A Minibinder Against an RCK C-Terminal Domain, Variant by Variant

Our target today is an RCK C-terminal domain-containing protein from Propionispora. RCK domains are best known as regulatory modules of potassium channels and transporters. Please keep one thing in mind: the structures and the binding effects I describe are all computed, and none has been measured at the bench.

Here is the target sequence: MQPHIVQHDLKKGCLLQKLDHTGAFPIDVAEIPVCAESALAGQTLQQAWTKADLSLLPVAINRNNRFLFIAIHRERLHPSDTLIVIGQPSSIRELQRLATLPSQ

And here is the starting design, a minibinder of 88 residues: QKRLKRIIKKMRKAFKEAKGEEGGVMAQIDFQKDLIELIVEIEVDDEEDKKKVVKAYMELFGMDEEDAKINYKQLRKLAKQIKKEEKQ

The two are predicted to dock like this:
């Protein structure tokens, strides 16, 4: 499967199309939309990462077609944010689940 | 570690040449990938190397020291996870 095809779930996948696939080992860069009803919305990035014990590296938040990438750990996550992260496929899938599932 | 200095130097150049916010994000991704690879391959964990990375985060990405240290811890956590899974 081509990276460009996989980006259907990441409507704002322009960044992934520009990234070089070559890495020394199997880590992915992913763009993860935050849904309004998700447990992530309303938390700071640091709170969400700590609570879920995520092994992902957050790089940026795409908000209103702007990239926030400076001091993002204290940014409160909003519905319609897209998180740009680096990590292993399994961890990325876990973040996708959290970003789309309602808080229980 | 001499490889760490090379990675930081490469990043300074890449960030200086980056165009706009998107260019800055792409440069950061490349830097973090290079650091992850380094830590996975040669276990860079002494306090002096940590200080260099933290300083680079502050200088290049505008993080204060506290956020830079958090980002470094996240980086190392990811690198350790990758290392464990490669041994499977």
């Amino acid at each position: 499967m081509q990276p460009h095809i996989v980006q259907h779930d990441l409507k704002k996948g322009c960044l992934l199309q520009k990234l070089d696939h070559t890495g020394a080992f199997p880590i992915d860069v992913a763009e993860i939309p935050v849904c309004a009803e998700s447990a992530l919305a309303g938390q700071t990035l640091q709170q969400a990462w700590t609570k879920a014990d995520l092994s992902l590296l957050p790089v940026a938040i795409n908000r209103n077609n702007r990239f926030l990438f400076i001091a993002i750990h204290r940014e409160r996550l909003h519905p319609s944010d897209t998180l740009i992260v680096i990590g292993q496929p399994s961890s990325i899938r876990e973040l996708q689940r959290l970003a789309t599932l309602p808080s229980q | 570690q001499k490889r760490l200095k090379r990675i930081i130097k490469k990043m300074r150049k890449a960030f200086k040449e980056a165009k706009g916010e998107e260019g800055g994000v792409m440069a950061q991704i490349d830097f973090q990938k290079d650091l992850i690879e380094l830590i996975v391959e040669i276990e860079v964990d002494d306090e002096e190397d940590k200080k260099k990375v933290v300083k680079a985060y502050m200088e290049l990405f505008g993080m204060d020291e506290e956020d830079a240290k958090i980002n470094y811890k996240q980086l190392r956590k990811l690198a350790k996870q990758i290392k464990k899974e490669e041994k499977q």

Let's look at how it sits. In the model, two binder helices do most of the work. On helix 2, Glu21 forms a salt bridge with the target's Arg66 and an H-bond to the backbone of Phe67, while Glu22 pairs with Lys18. Further along, Val25, Met26, Ile29, Gln32 and Ile36 run across a largely greasy surface that includes the target's Leu19, Val59, Leu57 and Phe25. On helix 4, Asp67 reaches His73 and Arg74, Leu75 meets Leu57, Lys77 pairs with Asp53, Leu78 covers Ile86 and Gly87, and Ile82 sits against Phe25, Ile27 and Gln88. From helix 1, Phe15 adds a contact with Phe69.

We change this design step by step, always comparing with the best version so far, which I'll call the working design.

1. If we introduce Glu86→Met, near the end of helix 4, what we will see is steady predicted binding. Glu86 only grazes the target's Phe25 and Pro26, whereas Met86 settles against Phe25. The inference is that one more greasy contact here adds little by itself. The working design stays as it was.

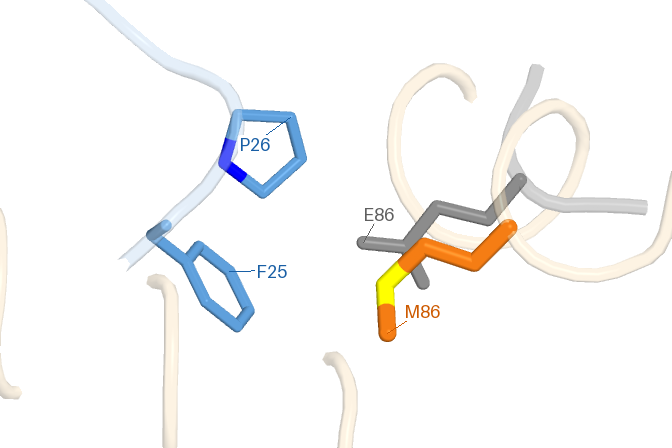
Close-up of Glu86→Met, with the old side chain in gray, the new one in orange, and the target's Phe25 and Pro26 in blue. Only one of the repeated predictions is pictured each time, with dashes for its possible hydrogen bonds; some don't hold up in repeat predictions, and the text doesn't count them.

2. Ile36→Met + Gln74→Phe + Ile82→Met is likely a setback, according to the model. Met36, on helix 2, trades the target's Phe25 for Ile27. On helix 4, Phe74 lies against Trp49, Pro58 and His73, which Gln74 only brushes, and Met82 keeps its old contacts and adds Pro26. On paper that is more contact, so the contacts don't explain the loss. We don't carry these mutations forward.

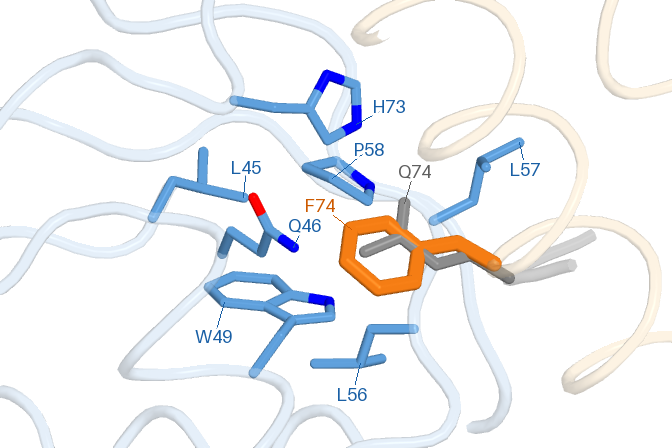
Close-up of Gln74→Phe, with target residues including Trp49, Pro58 and His73.

3. For the Ile70→Glu variant, the predicted strength of binding persists. Ile70, on helix 4, rests on the target's His73, and Glu70 has no lasting contact at all. The neighboring Glu66 also loses its salt bridge with Arg74. We can infer that neither contact matters much to the predicted binding. The working design keeps Ile70.

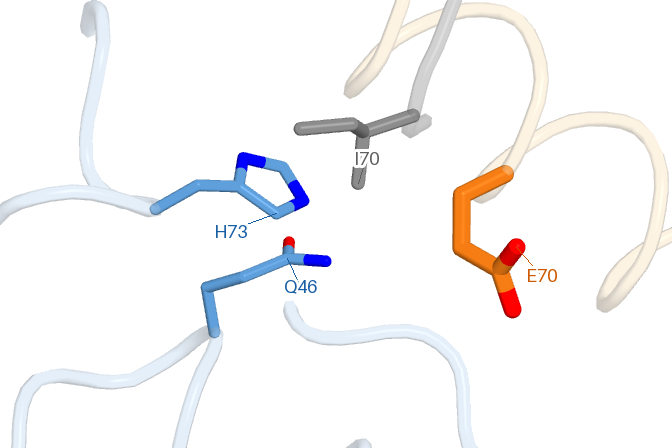
Close-up of Ile70→Glu, with the target's Gln46 and His73.

4. Asn71→Thr appears to improve predicted binding to the target. This is a single mutation on helix 4, so the gain belongs to it. Asn71 simply lies against the target's His73, while Thr71 forms an H-bond with it. That polar contact is the likely reason, though this is an inference. Thr71 enters the working design.

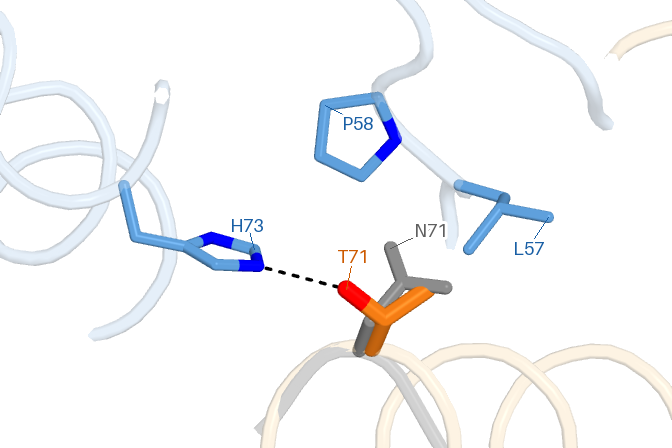
Close-up of Asn71→Thr, with the target's Leu57, Pro58 and His73.

5. Under Glu21→Gln, predicted binding to the target is unaffected. Gln21, on helix 2, keeps the H-bond to the backbone of the target's Phe67 and the packing on Phe67 and Phe69. Being neutral, it cannot keep the salt bridge with Arg66. Elsewhere, Ile36 loses its contact with Ile27. It seems the salt bridge contributes little here. Glu21 remains in the working design.

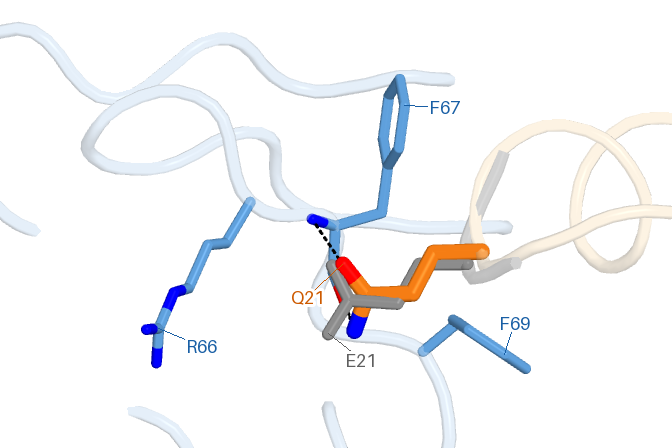
Close-up of Glu21→Gln, with the target's Arg66, Phe67 and Phe69.

6. If we introduce Gln74→Tyr + Ile82→Val + Glu86→Met, what we will see is tighter predicted binding. All three sit on helix 4. Gln74 touches only the target's Pro58, while Tyr74 covers Trp49, Pro58 and His73. Val82, being smaller, gives up Ile27 but holds Phe25 and Gln88. Met86 packs on Phe25 and Pro26, and Lys77 gains an H-bond to the backbone of Leu54. The broad aromatic contact at 74 may help, but the trio came together and we can't divide the credit. All three join the working design.

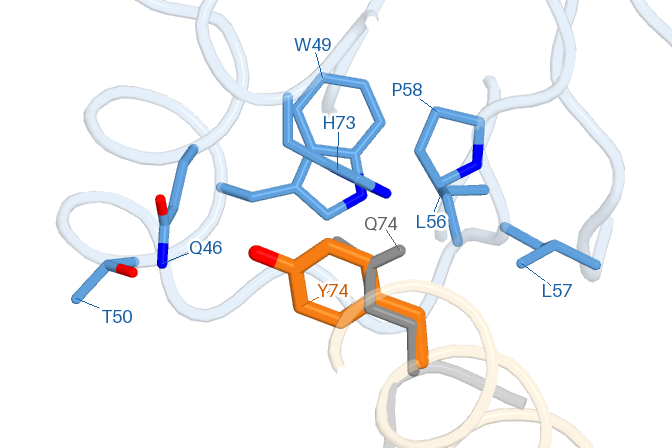
Close-up of Gln74→Tyr, with target residues including Trp49, Pro58 and His73.

7. Ile29→Tyr + Gly62→Asn + Asp67→Glu is likely a setback, and the predicted loss is large. In the working design, the binder's Ile29 nestles against the target's Leu19, Val29 and Val59. Gly62, in a loop, grazes Ile70, and Asp67 touches Ala71 and His73 and pairs with Arg74. For the variant, the model finds no placement it trusts, so there are no new contacts to read. Tyrosine's extra bulk at 29 may be a problem, but nothing isolates it. The working design is unchanged.

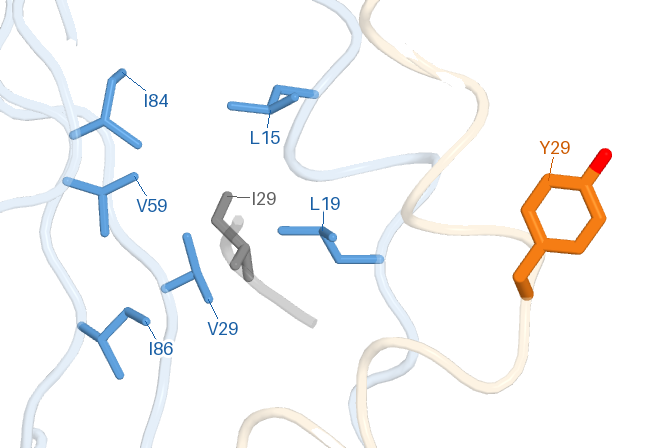
Close-up of Ile29→Tyr, the variant laid onto the earlier design's pose, with target residues including Leu19, Val29 and Val59.

8. For the Glu21→Asp variant, the predicted strength of binding persists. Asp21 has the same charge on a shorter side chain. It still packs on the target's Phe67 and Phe69, but loses both the salt bridge with Arg66 and the H-bond to the backbone of Phe67. Lys77 also loses its H-bond to the backbone of Leu54. The inference is that packing alone can serve at 21. Glu21 stays in the working design.

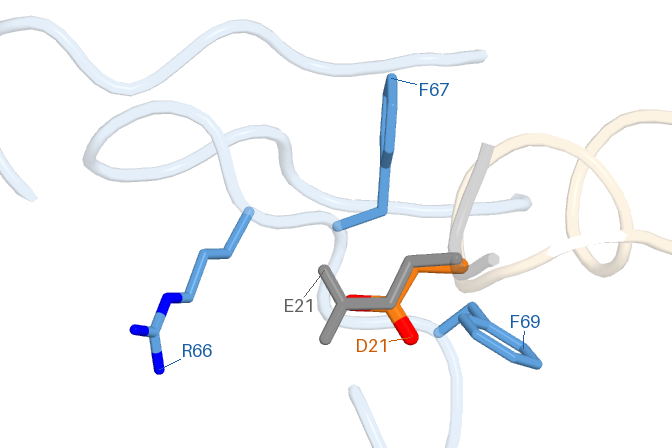
Close-up of Glu21→Asp, with the target's Arg66, Phe67 and Phe69.

9. Leu78→Ile appears to impair predicted binding to the target. Leu78, on helix 4, covers the target's Ile86 and Gly87. Ile78 turns instead to Ser55, Leu56 and Leu57. The binder's Ile29 picks up Ile86, but Asp67 loses Ala71, Ile70 loses His73, and Lys77 loses the backbone of Leu54. The two side chains are equally greasy, so their different shape is the likely issue. Leucine stays.

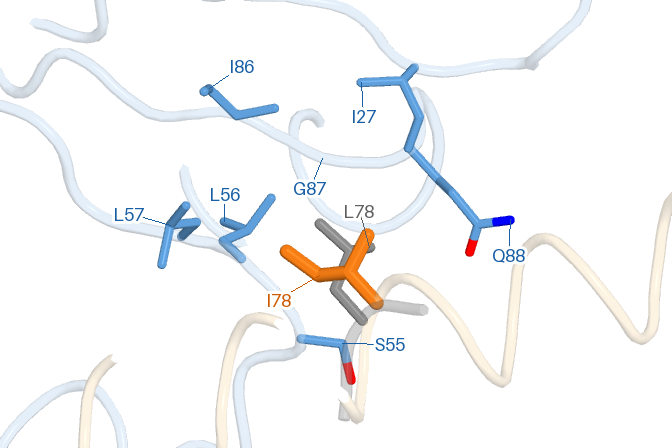
Close-up of Leu78→Ile, with target residues including Ser55, Leu56, Leu57, Ile86 and Gly87.

10. Under Asp67→Trp, predicted binding to the target is unaffected. That may surprise you, because the contacts change a great deal. Trp67 gives up the salt bridge with the target's Arg74 and spreads over Leu45, Gln46, Trp49, Pro58 and His73. Gln28 gains an H-bond to the backbone of Val59, Ile29 reaches Ile86, and Phe61 pairs backbone to backbone with Ala71. Against that, Ile36 loses Ile27, Ile70 loses His73, and Thr71 loses its H-bond with His73. Gains and losses may simply cancel. The working design keeps Asp67.

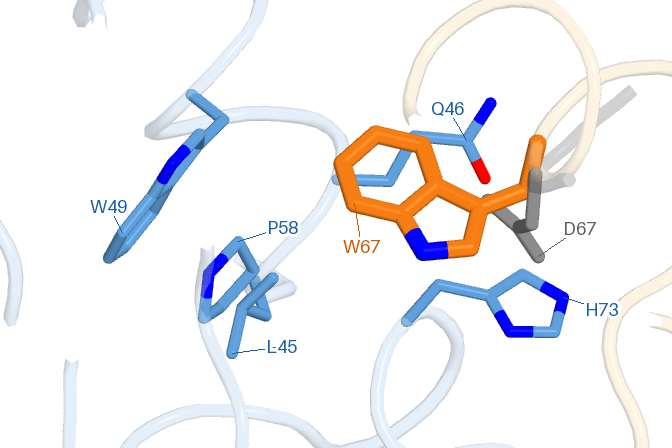
Close-up of Asp67→Trp, the old binder laid onto the new pose, with the target's Leu45, Gln46, Trp49, Pro58 and His73.

11. If we introduce Glu22→Gln, what we will see is steady predicted binding. In the working design, Glu22 on helix 2 no longer pairs with the target's Lys18; it just packs on Phe67. Gln22 does the same. The negative charge appears to do little here. Glu22 stays.

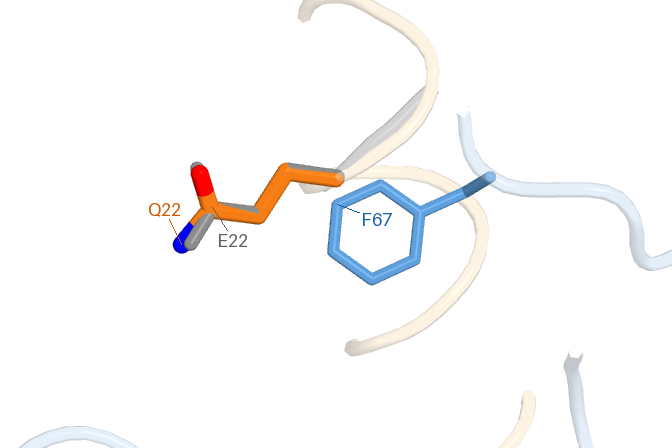
Close-up of Glu22→Gln, the old binder laid onto the new pose, with the target's Phe67.

12. Ile36→Phe + Glu41→Met + Glu85→Tyr is likely a setback, with a large predicted loss. Phe36 keeps the target's Ile27 and adds Phe25. Met41 drops the Phe25 contact that Glu41 makes, and Tyr85 swaps Gln88 for Pro26. Tyr74 gains Leu57, but Gln32 loses Ile86, Met86 loses Pro26, and Thr71 loses its H-bond with His73. Those scattered losses may add up, though we can't say which mutation is to blame. None is carried forward.

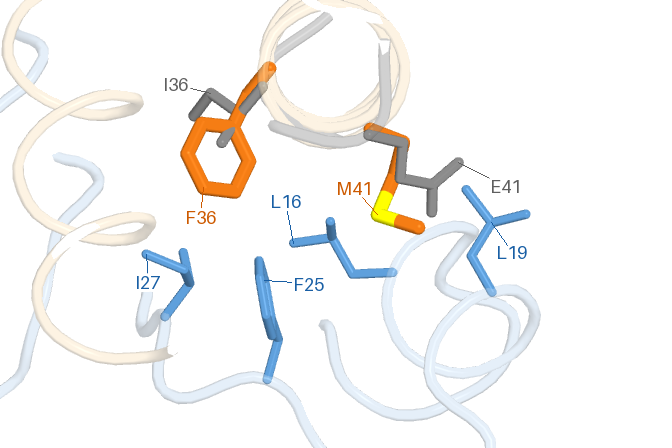
Close-up of Ile36→Phe and Glu41→Met, the old binder laid onto the new pose, with the target's Leu16, Leu19, Phe25 and Ile27.

13. For the Ile36→Phe + Tyr74→Leu + Val82→Leu variant, the predicted strength of binding shrinks sharply. Phe36 again spans the target's Phe25 and Ile27. Leu74 holds Trp49 and Pro58 but lets go of His73, and Leu82 adds Pro26. Glu22 gains Leu15 and Ile29 gains Ile86, while Asp67 loses Ala71, Lys77 loses the backbone of Leu54, and Leu78 loses Ile86. Larger side chains at 36 and 82 may crowd this region, but that is only an inference. The working design stands.

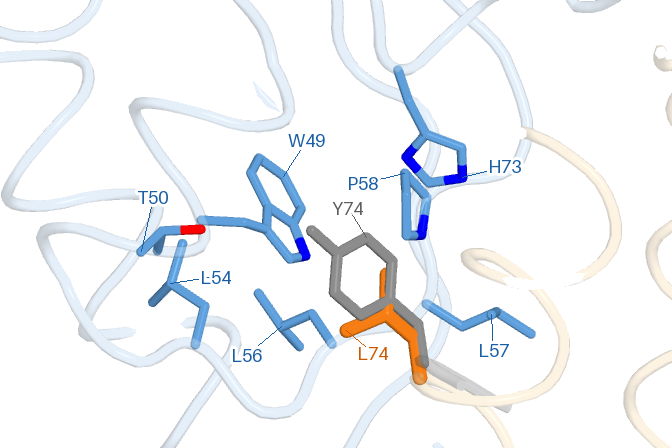
Close-up of Tyr74→Leu, with target residues including Trp49, Pro58 and His73.

14. Met26→Leu + Gln32→Asp + Glu41→Asp appears to impair predicted binding to the target, and badly. All three lie on helix 2. In the working design, Met26 packs on the target's Leu15 and Lys18, Gln32 on Leu57 and Ile86, and Glu41 on Phe25. The model can't settle on a pose for the variant, so the new contacts are unknown. A charged aspartate facing Leu57 and Ile86 is a plausible culprit, but not a proven one. We leave all three out.

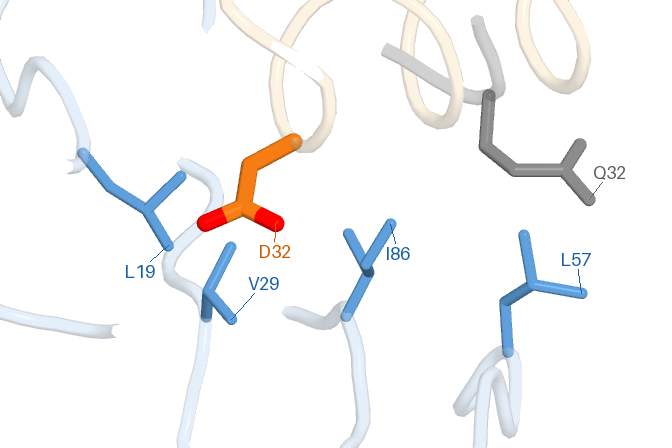
Close-up of Gln32→Asp, the variant laid onto the earlier design's pose, with the target's Leu19, Val29, Leu57 and Ile86.

15. Under Asp64→Ala + Leu78→Val + Val82→Ile, predicted binding to the target is unaffected. Ala64, in a loop, can't keep the salt bridge with the target's Arg74. Val78 moves from Ile86 and Gly87 to Leu56 and Leu57, and Ile82 adds Ile27. Lys33 gains Ile86 and Tyr74 gains Leu57, while Lys77 loses the backbone of Leu54 and Met86 loses Pro26. The changes may offset one another. The working design is kept.

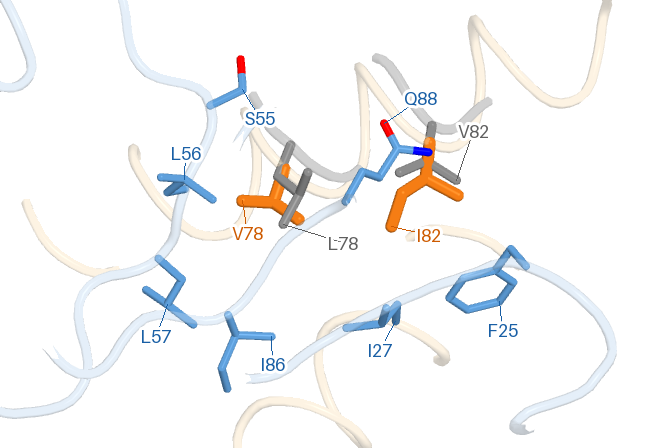
Close-up of Leu78→Val and Val82→Ile, with target residues including Phe25, Ile27, Leu56, Leu57 and Ile86.

16. If we introduce Met26→Leu, what we will see is steady predicted binding. Met26 packs on the target's Leu15 and Lys18, and Leu26 on Leu15 and Leu19. One greasy side chain replaces another, which probably explains the tie. It also tells us that Leu26 alone doesn't account for the loss in trial 14. Met26 stays.

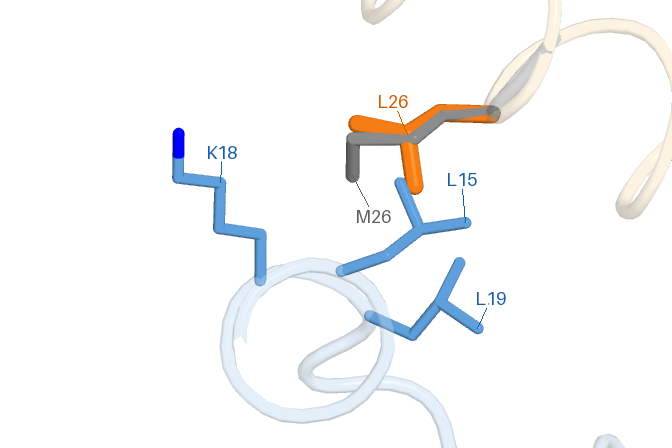
Close-up of Met26→Leu, with the target's Leu15, Lys18 and Leu19.

17. Glu22→Phe + Tyr74→Met + Leu78→Glu is likely a setback in predicted binding. Phe22 adds the target's Leu15 to Phe67. Met74 keeps Trp49 and gains Ser55 and Leu57, but loses Pro58 and His73. Glu78 leaves Ile86 and forms H-bonds with Ser55, Ser91 and the backbone of Gln88. Gln28 and Phe61 gain H-bonds to Val59 and Ala71, and Ile36 gains Leu57, while Asp67 and Ile70 both lose His73. A charge replacing a greasy side chain at 78 may be costly, though the mutations came together. The working design is unchanged.

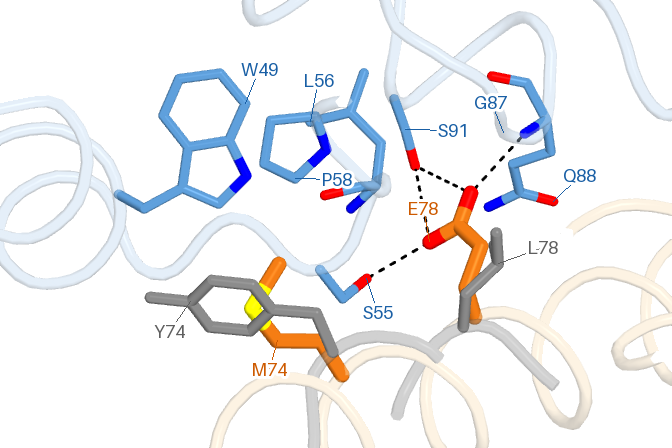
Close-up of Tyr74→Met and Leu78→Glu, with target residues including Trp49, Ser55, Pro58, Gln88 and Ser91.

18. For the Glu21→Asn + Glu37→Lys + Asp64→Asn variant, the predicted strength of binding grows. Asn21 keeps the H-bond to the backbone of the target's Phe67, but loses Arg66 and Phe69. Lys37 still packs on Phe25, and Asn64 only skims Arg74, with no salt bridge. Phe61 gains Phe69, Met63 gains Ile70, and the backbone of Asp67 forms an H-bond to His73, though Asp67 loses Ala71. These new contacts may outweigh the lost charge pairs, but we can't say which mutation matters most. All three enter the working design.

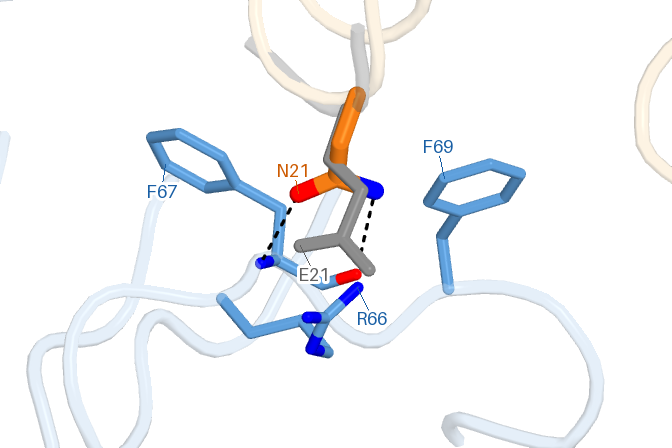
Close-up of Glu21→Asn, with the target's Arg66, Phe67 and Phe69.

19. Gln28→Asn + Leu75→Tyr + Lys77→Val appears to impair predicted binding to the target, by a large margin. In the working design, Gln28 packs on the target's Val59, Leu75 on Leu57, and Lys77 on Ser55 while pairing with Asp53. The variant has no pose the model trusts. Valine can't form that salt bridge, which may contribute, but the three changes can't be separated. None is kept.

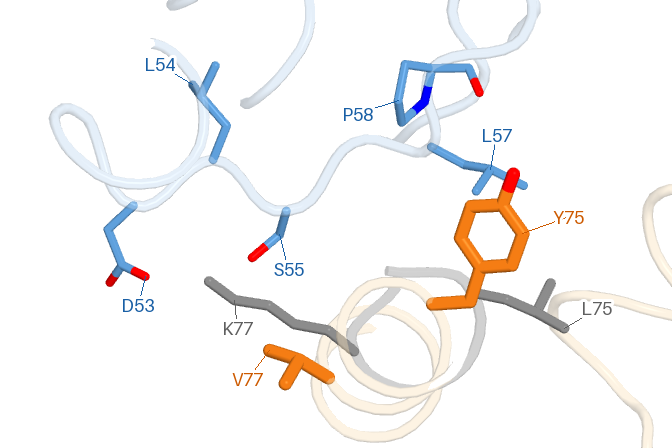
Close-up of Leu75→Tyr and Lys77→Val, the variant laid onto the earlier design's pose, with target residues including Asp53, Ser55 and Leu57.

So the overall best is the design from trial 18, predicted to bind far better than the starting one. It differs by Glu21→Asn, Glu37→Lys, Asp64→Asn, Asn71→Thr, Gln74→Tyr, Ile82→Val and Glu86→Met.

Here is its sequence: QKRLKRIIKKMRKAFKEAKGNEGGVMAQIDFQKDLIKLIVEIEVDDEEDKKKVVKAYMELFGMNEEDAKITYKYLRKLAKQVKKEMKQ

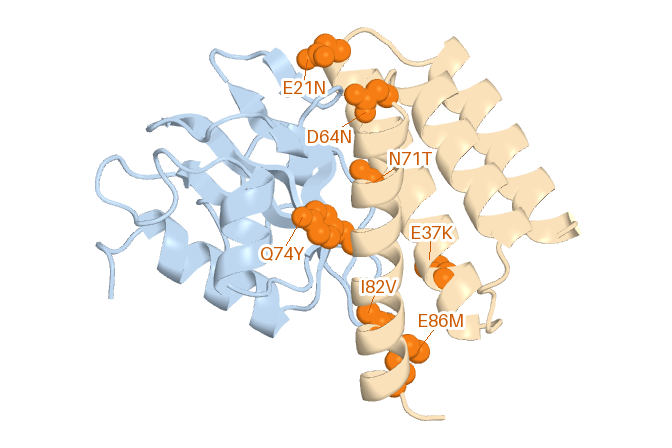
The whole final complex, target in pale blue and binder in pale orange, with the side chains that differ from the start shown as orange spheres.

What does this target want from a binder? The predictions favor a greasy core with a few well-placed polar contacts. At 78, facing the target's Ile86 and Gly87, keep leucine: isoleucine alone does worse, and glutamate appears only in a losing trio, though valine is tolerated in a neutral one. At 26, methionine and leucine serve equally well. At 36, keep isoleucine, since methionine and phenylalanine appear only in losing combinations. At 82, valine or isoleucine looks safer than methionine or leucine, with the same caution.

Near His73, threonine at 71 is the clearest single gain. Tyrosine at 74, over Trp49, Pro58 and His73, belongs to a winning trio; phenylalanine, leucine and methionine there all come in losing ones.

Charge deserves a light touch. The salt bridges from 21 to Arg66 and from 64 to Arg74 look dispensable, and position 22 doesn't need its charge. Lys77, opposite Asp53, is worth keeping until it is tested alone. Avoid aspartate at 32, beside Leu57 and Ile86, and be wary of changing 28, 29, 41, 75 or 85, where every attempt so far sits in a combination with a large predicted loss.